Scientist: A tyrosine on a strand of our target, a DUF7009 family protein, marks the site for this nanobody.

The target sequence is MKVRIKGNSIRMRITKTEVSQFCKTGYIQEETQFINSTFTYALISQADALEMTATFEDNKLIIVLPLGSIEDWENSKKVGFSHSISLTDGKKLSLLVEKDFTCLEDRGEDESENYPNPKLQH

The starting nanobody is EVQLQASGGGFVQPGGSLRLSCAASGYISSLAAVGWFRQAPGKEREFVSAIMILLSDKTYYADSVKGRFTISRDNSKNTVYLQMNSLRAEDTATYYCAPLRALFRDYFDSIYDYWGQGTQVTVSS

Backbone model:
């Protein structure tokens, strides 16, 4: 399970096995341990949820999906789900949950986008 | 793997109260949710209550127990409680606690293959 946070944008990518577990159990979670704390990031489905939401409390980053949205997601062609939450003063929080096609990245490193061409940087 | 064990059952008169305990062999805070279930002799096991630890201890109750039962968690004692008030004869059952697999509006599944002994609650006039 991967999480990316860039400003007011949160993306979670989950593998085929994790999609299967999520659709069966209604949740998937992962932890990053620090010296004095544990950061948890999780994806949860809820029957009473009306829309995709995100919360951050008690070192837990939780994205909630409506249960009806994920029905048959494991076997569907749908890659993922997105939603924008309106915040104060016209700001937005962008949420993206999608299947992780790591086979598209298994041969390469994505540092080519994060590192300028050495010929241009001196 | 976290193992859960229910205790605190007993005999009580109608209208009485009882508090059940669900103790863990590991950290309850590492679980997504904990549920209480009950089974009377000759009946199917039924959902009683759940606490969603991942969702800031959001609680759920079966309609038959709403307003009478309260589920709670005490991290310092690594325990989930079920406070049962205004008990009725129909609450007589063996009570079990378990970690939950699924988070559906009207249905919760346990991850246990076995439920253990549970704890007997008997309400009799």
């Amino acid at each position: 399970m991967k999480v990316r946070i860039k400003g007011n944008s949160i993306r979670m990518r989950i593998t085929k096995t994790e999609v299967s577990q999520f659709c069966k159990t209604g949740y998937i979670q992962e932890e990053t341990q620090f010296i004095n704390s544990t950061f948890t990031y999780a994806l949860i489905s809820q029957a009473d949820a009306l829309e995709m939401t995100a919360t951050f409390e008690d070192n837990k980053l939780i994205i909630v999906l409506p249960l009806g949205s994920i029905e048959d997601w494991e076997n569907s062609k749908k890659v993922g789900f997105s939603h924008s939450i309106s915040l104060t003063d016209g700001k937005k929080l962008s949420l993206l949950v999608e299947k992780d096609f790591t086979c598209l990245e298994d041969r390469g490193e994505d540092e080519s986008e994060n590192y300028p061409n050495p010929k241009l940087q001196h | 793997e976290v193992q859960l064990q229910a205790s605190g059952g007993g005999f009580v008169q109608p209208g009485g109260s009882l508090r059940l305990s669900c103790a863990a062999s590991g950290y309850i805070s590492s679980l997504a949710a904990v549920g209480w279930f009950r089974q009377a002799p000759g009946k199917e096991r039924e959902f009683v209550s759940a606490i969603m630890i991942l969702l800031s201890d959001k609680t759920y109750y079966a309609d038959s127990v709403k307003g009478r039962f309260t589920i709670s968690r005490d991290n310092s004692k690594n325990t989930v409680y079920l406070q049962m008030n205004s008990l009725r004869a129909e609450d007589t059952a063996t009570y079990y606690c378990a970690p939950l697999r699924a988070l559906f509006r009207d249905y919760f599944d346990s991850i246990y293959d076995y439920w253990g002994q549970g704890t007997q609650v008997t309400v009799s006039s």

How do they meet?

Colleague: The structures and binding effects here are all computed predictions, not laboratory measurements. Numbering runs sequentially along each chain, without an antibody scheme. That tyrosine, Tyr27, lies against the binder's Ala32 in CDR1. CDR2 covers target Ile44 and Gln46, while CDR3 meets target Thr25 and Leu67. Each step edits the best design so far, the template.

Scientist: Does A102S, in CDR3, make this a better binder?

Colleague: Yes, it's predicted to, and it becomes the template. Ala102 makes a backbone hydrogen bond with target Thr25. Serine bonds to that backbone through its hydroxyl, while binder Leu103 takes up the backbone pairing, which may anchor the loop better. Elsewhere, CDR1 gains hydrogen bonds to target Lys60 and Glu31, while bonds to target Glu57 and Gln46 go.

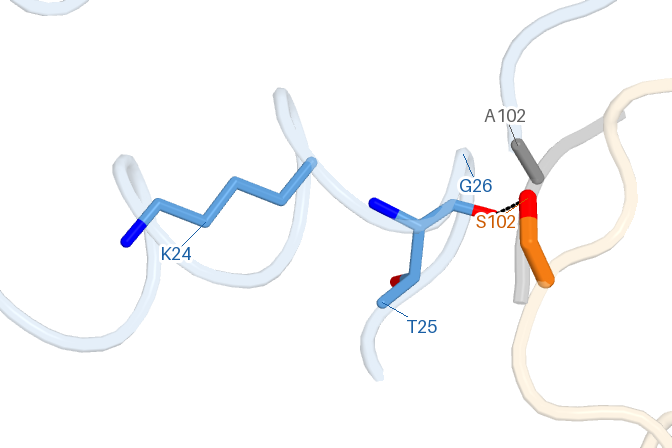
A102S beside target Lys24, Thr25 and Gly26, with the old side chain gray, the new one orange and the target blue. Throughout, dashed lines are the polar contacts of just the one model drawn; the description keeps to bonds found in a majority of the models.

Scientist: How's binding affected by S56R, in CDR2?

Colleague: It isn't, really, in the prediction, so the template stays. Ser56 only grazes target Glu57, whereas arginine forms a salt bridge with it. The cost of desolvating and ordering a long side chain may cancel that gain.

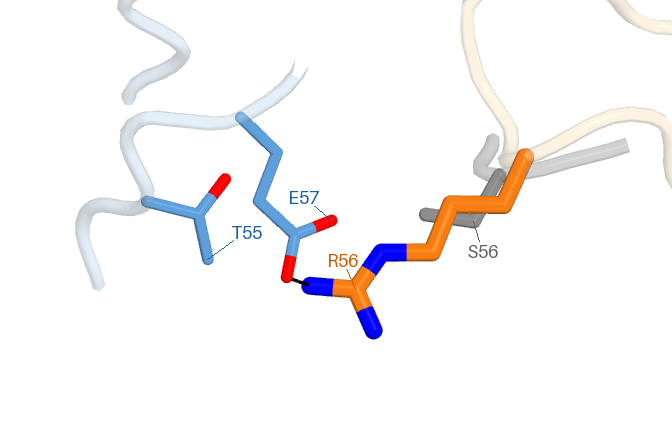
S56R with target Thr55 and Glu57.

Scientist: Characterise the effect of L54M on binding.

Colleague: Unfavourable: predicted binding suffers. Leu54 in CDR2 rests against target Tyr27 and Ile44. Methionine keeps Ile44 and reaches target Gln29 and Ile62, but leaves the tyrosine, and binder Ser30 loses its bond to target Glu31. Branched leucine probably fits the ring better.

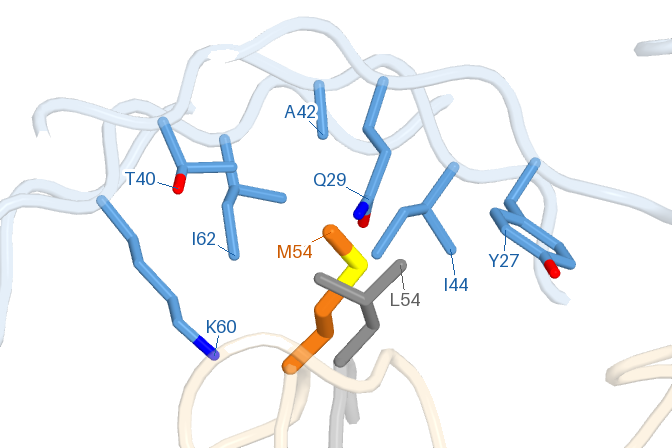
L54M among target Tyr27, Gln29, Ile44 and Ile62.

Scientist: Would swapping the template for the S102E variant improve our hit?

Colleague: No, it's a large predicted setback. Ser102 bonds to the backbone of target Thr25, but with glutamate the binder can't be placed reliably. A carboxylate is bulkier than a hydroxyl and cannot donate a hydrogen bond, so it plausibly suits this spot poorly.

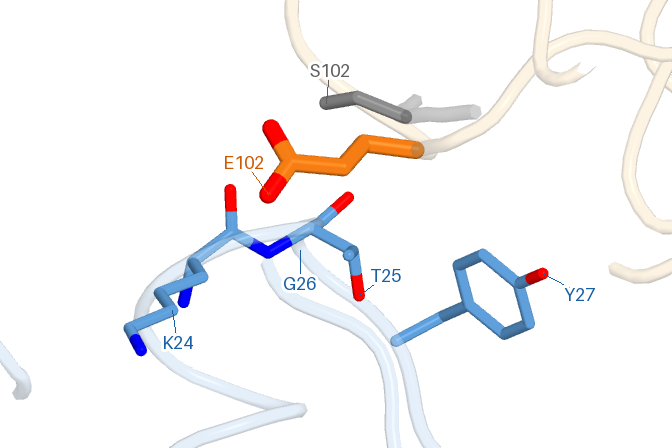
S102E laid onto the earlier pose, near target Lys24, Thr25, Gly26 and Tyr27.

Scientist: Does R101T, next door in CDR3, make a better binder?

Colleague: No, a worse one, as modelled. Arginine and threonine both merely brush target Thr25 and Tyr27. Binder Ser30 loses its bond to target Glu31, but the local contacts don't explain the decline.

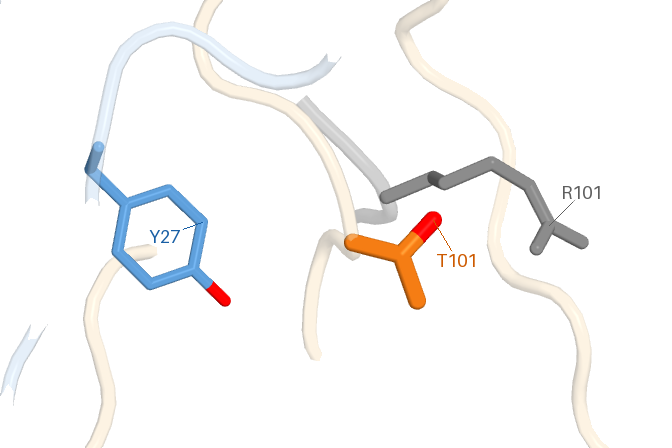
R101T near target Tyr27.

Scientist: How's binding affected by S102L?

Colleague: Negatively, by prediction. Leucine replaces the hydroxyl's bond to target Thr25 with a backbone one and leans on target Tyr27 and Ile44. The binder shifts, rearranging its CDR1 and CDR2 contacts and taking its Leu55 off target Gln46. Together with glutamate, this suggests position 102 needs something small.

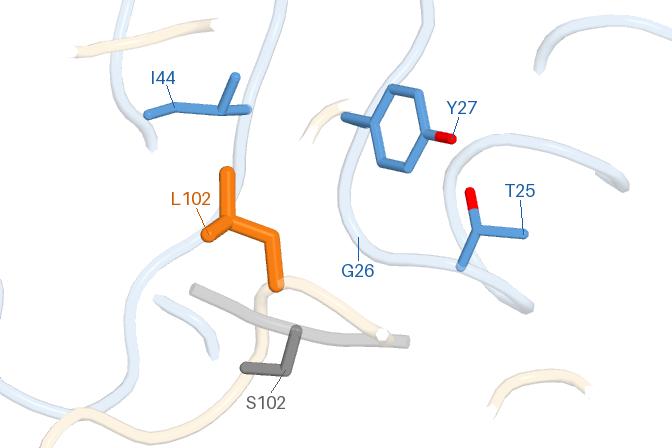
S102L by target Thr25, Tyr27 and Ile44, with the old binder laid onto the new pose.

Scientist: Characterise the step S29D+S30D+L103Q.

Colleague: Very unfavourable: predicted binding suffers badly, and no dependable arrangement emerges. In the template, the CDR1 serines hydrogen-bond to target Lys60, Gln29 and Glu31, while Leu103 in CDR3 covers target Tyr27 and Ile44. Acids near Glu31 could be repelled, and glutamine could weaken the hydrophobic contact, but this step can't separate those effects.

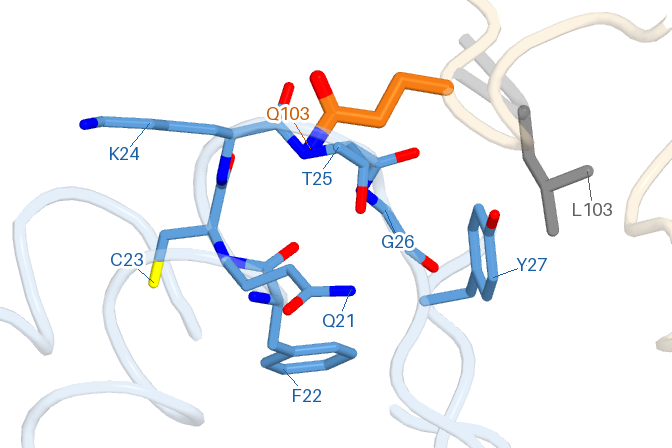
L103Q laid onto the earlier pose, beside target Thr25, Gly26 and Tyr27.

Scientist: Would the A32S variant improve on the template?

Colleague: No, it's computed to be a major setback. The methyl of binder Ala32 sits against target Tyr27, and with serine no convincing complex is found. The change in size is small, so I suspect a hydroxyl is poorly accommodated against that ring.

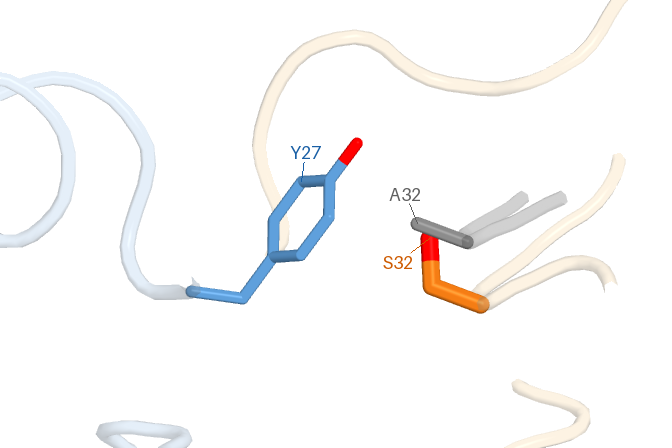
A32S with target Tyr27.

Scientist: Does L55A+F104L make this a better binder?

Colleague: Yes, in the prediction, and both edits enter the template. In CDR2, Leu55 lies against target Ile44 and Gln46, which alanine hardly reaches. In CDR3, Leu104 keeps phenylalanine's contacts with target Thr25 and Gly26 but gives up Lys24 and Leu67. Binder Ser30 also loses its bond to target Glu31. Lost contacts don't explain a gain; perhaps smaller side chains let the loops settle, though neither edit can be credited alone.

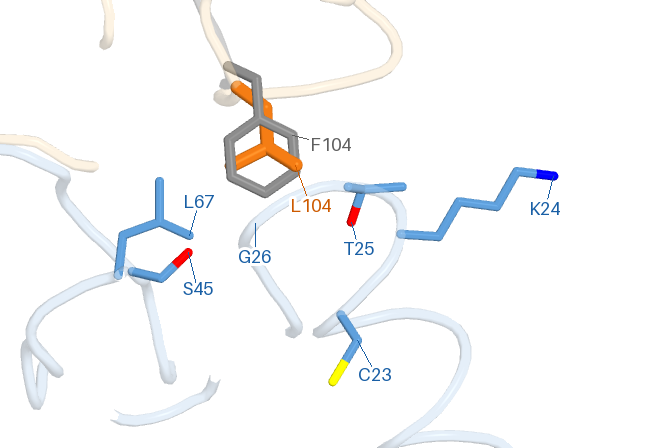
F104L among target Lys24, Thr25, Gly26 and Leu67.

Scientist: How's binding affected by S30A+K58T+L104Y?

Colleague: Negatively, as modelled. Binder Ala30 gains a backbone bond to target Gln29. Tyr104 reaches target Lys24 and Leu67, and hydrogen-bonds to target Ser45 and the Cys23 backbone. However, threonine at CDR2 position 58 loses lysine's salt bridge with target Asp48. That loss may outweigh the gains, or the tyrosine may itself be costly.

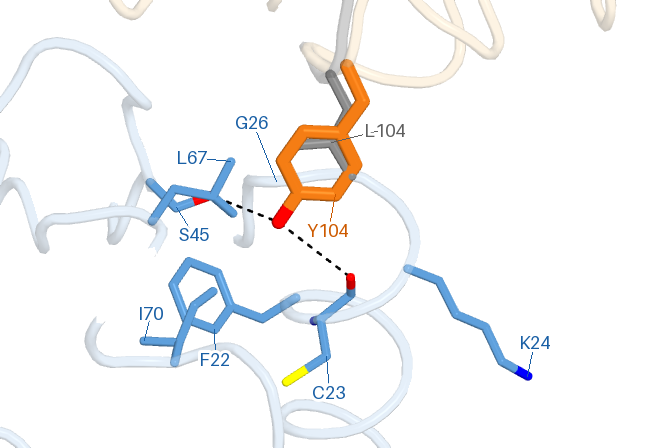
L104Y with target Cys23, Lys24, Ser45 and Leu67.

Scientist: Characterise the effect of A32P.

Colleague: Unfavourable: binding is expected to weaken. Proline touches target Tyr27 as alanine does, but binder Leu103 comes away from target Ile44. Being nonpolar seems insufficient at position 32, where proline's larger, rigid ring may disturb the surrounding fit.

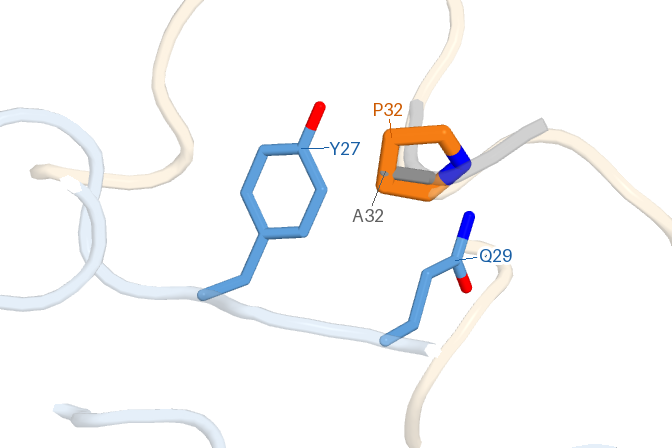
A32P beside target Tyr27 and Gln29.

Scientist: Would swapping to S29G+S30G+I53Y improve our hit?

Colleague: No, a predicted setback. Binder position 29 loses its backbone bond to target Lys60, although Gly30 bonds to target Gln29 and Glu31. In CDR2, Tyr53 skims Lys60 just as isoleucine does, and binder Leu103 again leaves target Ile44. Paired glycines may loosen CDR1, but their effect isn't isolated.

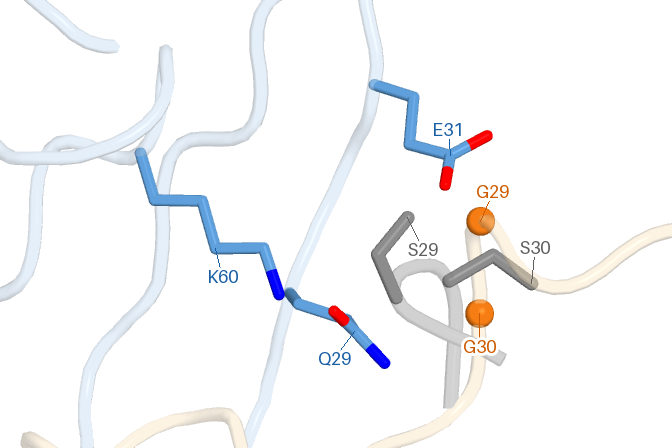
S29G+S30G near target Gln29, Glu31 and Lys60.

Scientist: Does S29E alone make a better binder?

Colleague: No, a far worse one, by prediction. Glutamate trades serine's backbone bond to target Lys60 for a salt bridge with it. Binder Leu54 picks up target Ile62, while Leu103 loses target Ile44. The charge pair may come at the expense of the hydrophobic fit, though the contacts hardly account for so large a drop.

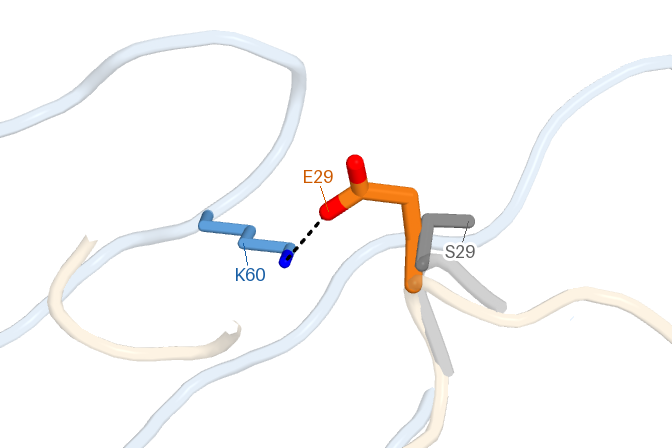
S29E with target Lys60.

Scientist: How's binding affected by Y107K, in CDR3?

Colleague: Positively, in the prediction, so Lys107 joins the template. Neither tyrosine nor lysine holds a lasting contact with the target at this step, so the contacts offer no explanation. An effect on loop shape or overall charge is possible.

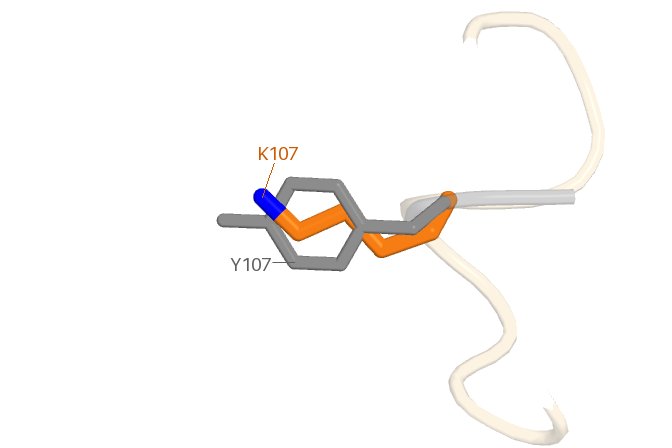
Y107K, with no target residue close enough to draw.

Scientist: Characterise the effect of I53W+L104Y.

Colleague: Strongly unfavourable for predicted binding. Like isoleucine, Trp53 only grazes target Lys60. Tyr104 again spreads further than leucine and bonds to target Cys23 and Ser45, yet binder Leu103 loses target Ile44. Both steps containing this tyrosine fare poorly, which casts suspicion on it, but the bulky tryptophan could be responsible here.

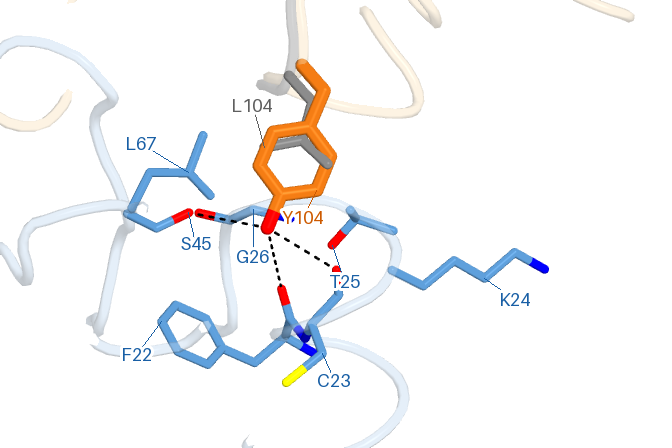
L104Y among target Cys23, Thr25, Gly26, Ser45 and Leu67.

Scientist: Would A32F+L54Y be an improvement on the template?

Colleague: No, a severe predicted setback, with no trustworthy placement of the binder. Its Ala32 and Leu54 both touch target Tyr27, and the leucine also meets target Gln29, Ala42 and Ile44. Adding aromatic rings at both positions probably overcrowds that space, though either might do so alone.

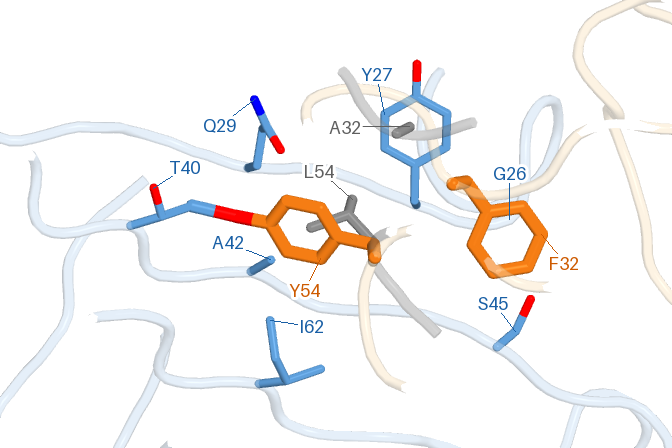
A32F+L54Y around target Tyr27, Gln29 and Ala42.

Scientist: Does S30R+M52L+S56R make this a better binder?

Colleague: Yes, it's predicted to, and all three edits carry forward. Arg30 exchanges serine's backbone bond to target Gln29 for a salt bridge with target Glu31. Arg56 pairs with target Glu57, where serine has no stable contact. Leu52 in CDR2, like methionine, scarcely meets target Gln46, and binder Leu104 now reaches target Leu67. Matching the acids is a plausible cause, but S56R alone is neutral on an earlier template, so credit stays with the combination.

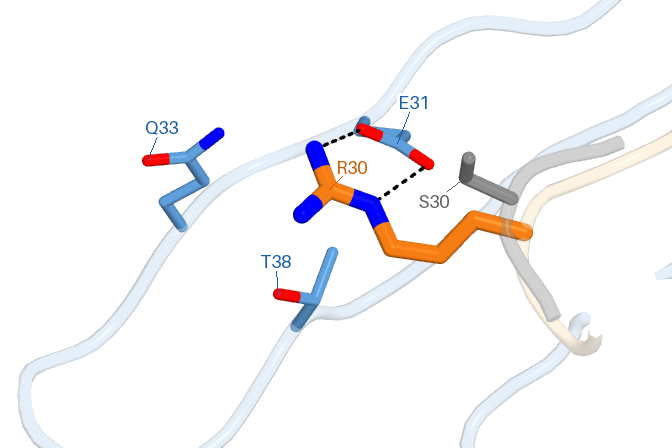
S30R beside target Glu31, Gln33 and Thr38.

Scientist: How's binding affected by A55Q+L103T+Y112W?

Colleague: Negatively, as computed. Gln55 adds a hydrogen bond to target Gln46 and contact with target Ile44. Thr103 keeps target Tyr27 and adds a bond to the Thr25 backbone, but lacks leucine's reach to Ile44, and binder Leu104 loses target Leu67. CDR3 position 112 has no lasting contact either way. The new polar bonds may not repay the lost hydrophobic contact.

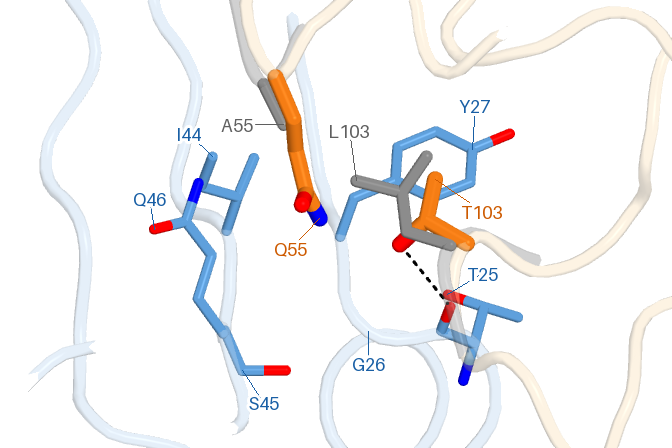
A55Q+L103T with target Thr25, Tyr27, Ile44 and Gln46.

Scientist: Which design comes out best overall?

Colleague: The one carrying S30R+M52L+L55A+S56R+A102S+F104L+Y107K. It's predicted to bind far better than the start, and its interface is modelled with confidence.

Its sequence is EVQLQASGGGFVQPGGSLRLSCAASGYISRLAAVGWFRQAPGKEREFVSAILILARDKTYYADSVKGRFTISRDNSKNTVYLQMNSLRAEDTATYYCAPLRSLLRDKFDSIYDYWGQGTQVTVSS

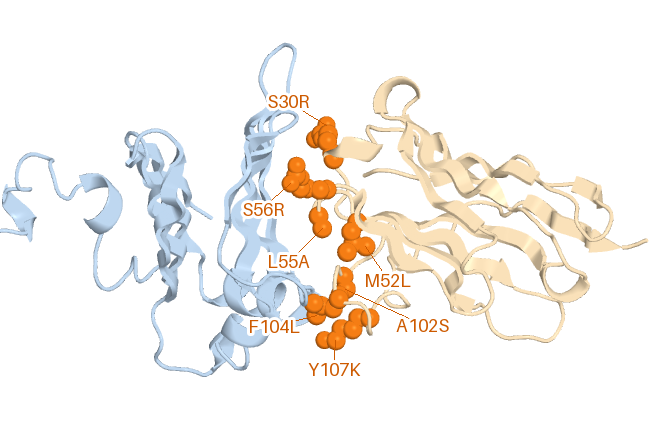
The whole final complex, with the target pale blue, the binder pale orange and side chains that differ from the start as orange spheres.

Scientist: So what does this target want from a binder?

Colleague: The predictions favour a snug hydrophobic cover over target Tyr27 and Ile44, supplied by alanine at binder position 32 and leucines at 54 and 103. Every variant that loses the contact between position 103 and Ile44 fares worse. Beside that patch, the backbone of target Thr25 suits a small hydrogen-bonding serine at binder position 102, with Leu103 pairing backbone to backbone.

Around the edge, they favour positive binder residues facing target acids: Arg30 with Glu31, Arg56 with Glu57, and Lys58 with Asp48, although no bridge is shown to help alone. Binder Ser29 holds target Lys60 through its own backbone, and the smaller Ala55 and Leu104 are favoured as a pair. Lys107 bonds to the backbone of target Lys24 in the final model, a contact not seen when it first helps.

They argue against polar or larger residues at binder position 32, long side chains at 102, an acid at 29 and, less certainly, aromatics at 53, 54 and 104. Extra hydrogen bonds or salt bridges aren't expected to pay when the fit around target Tyr27 and Ile44 suffers.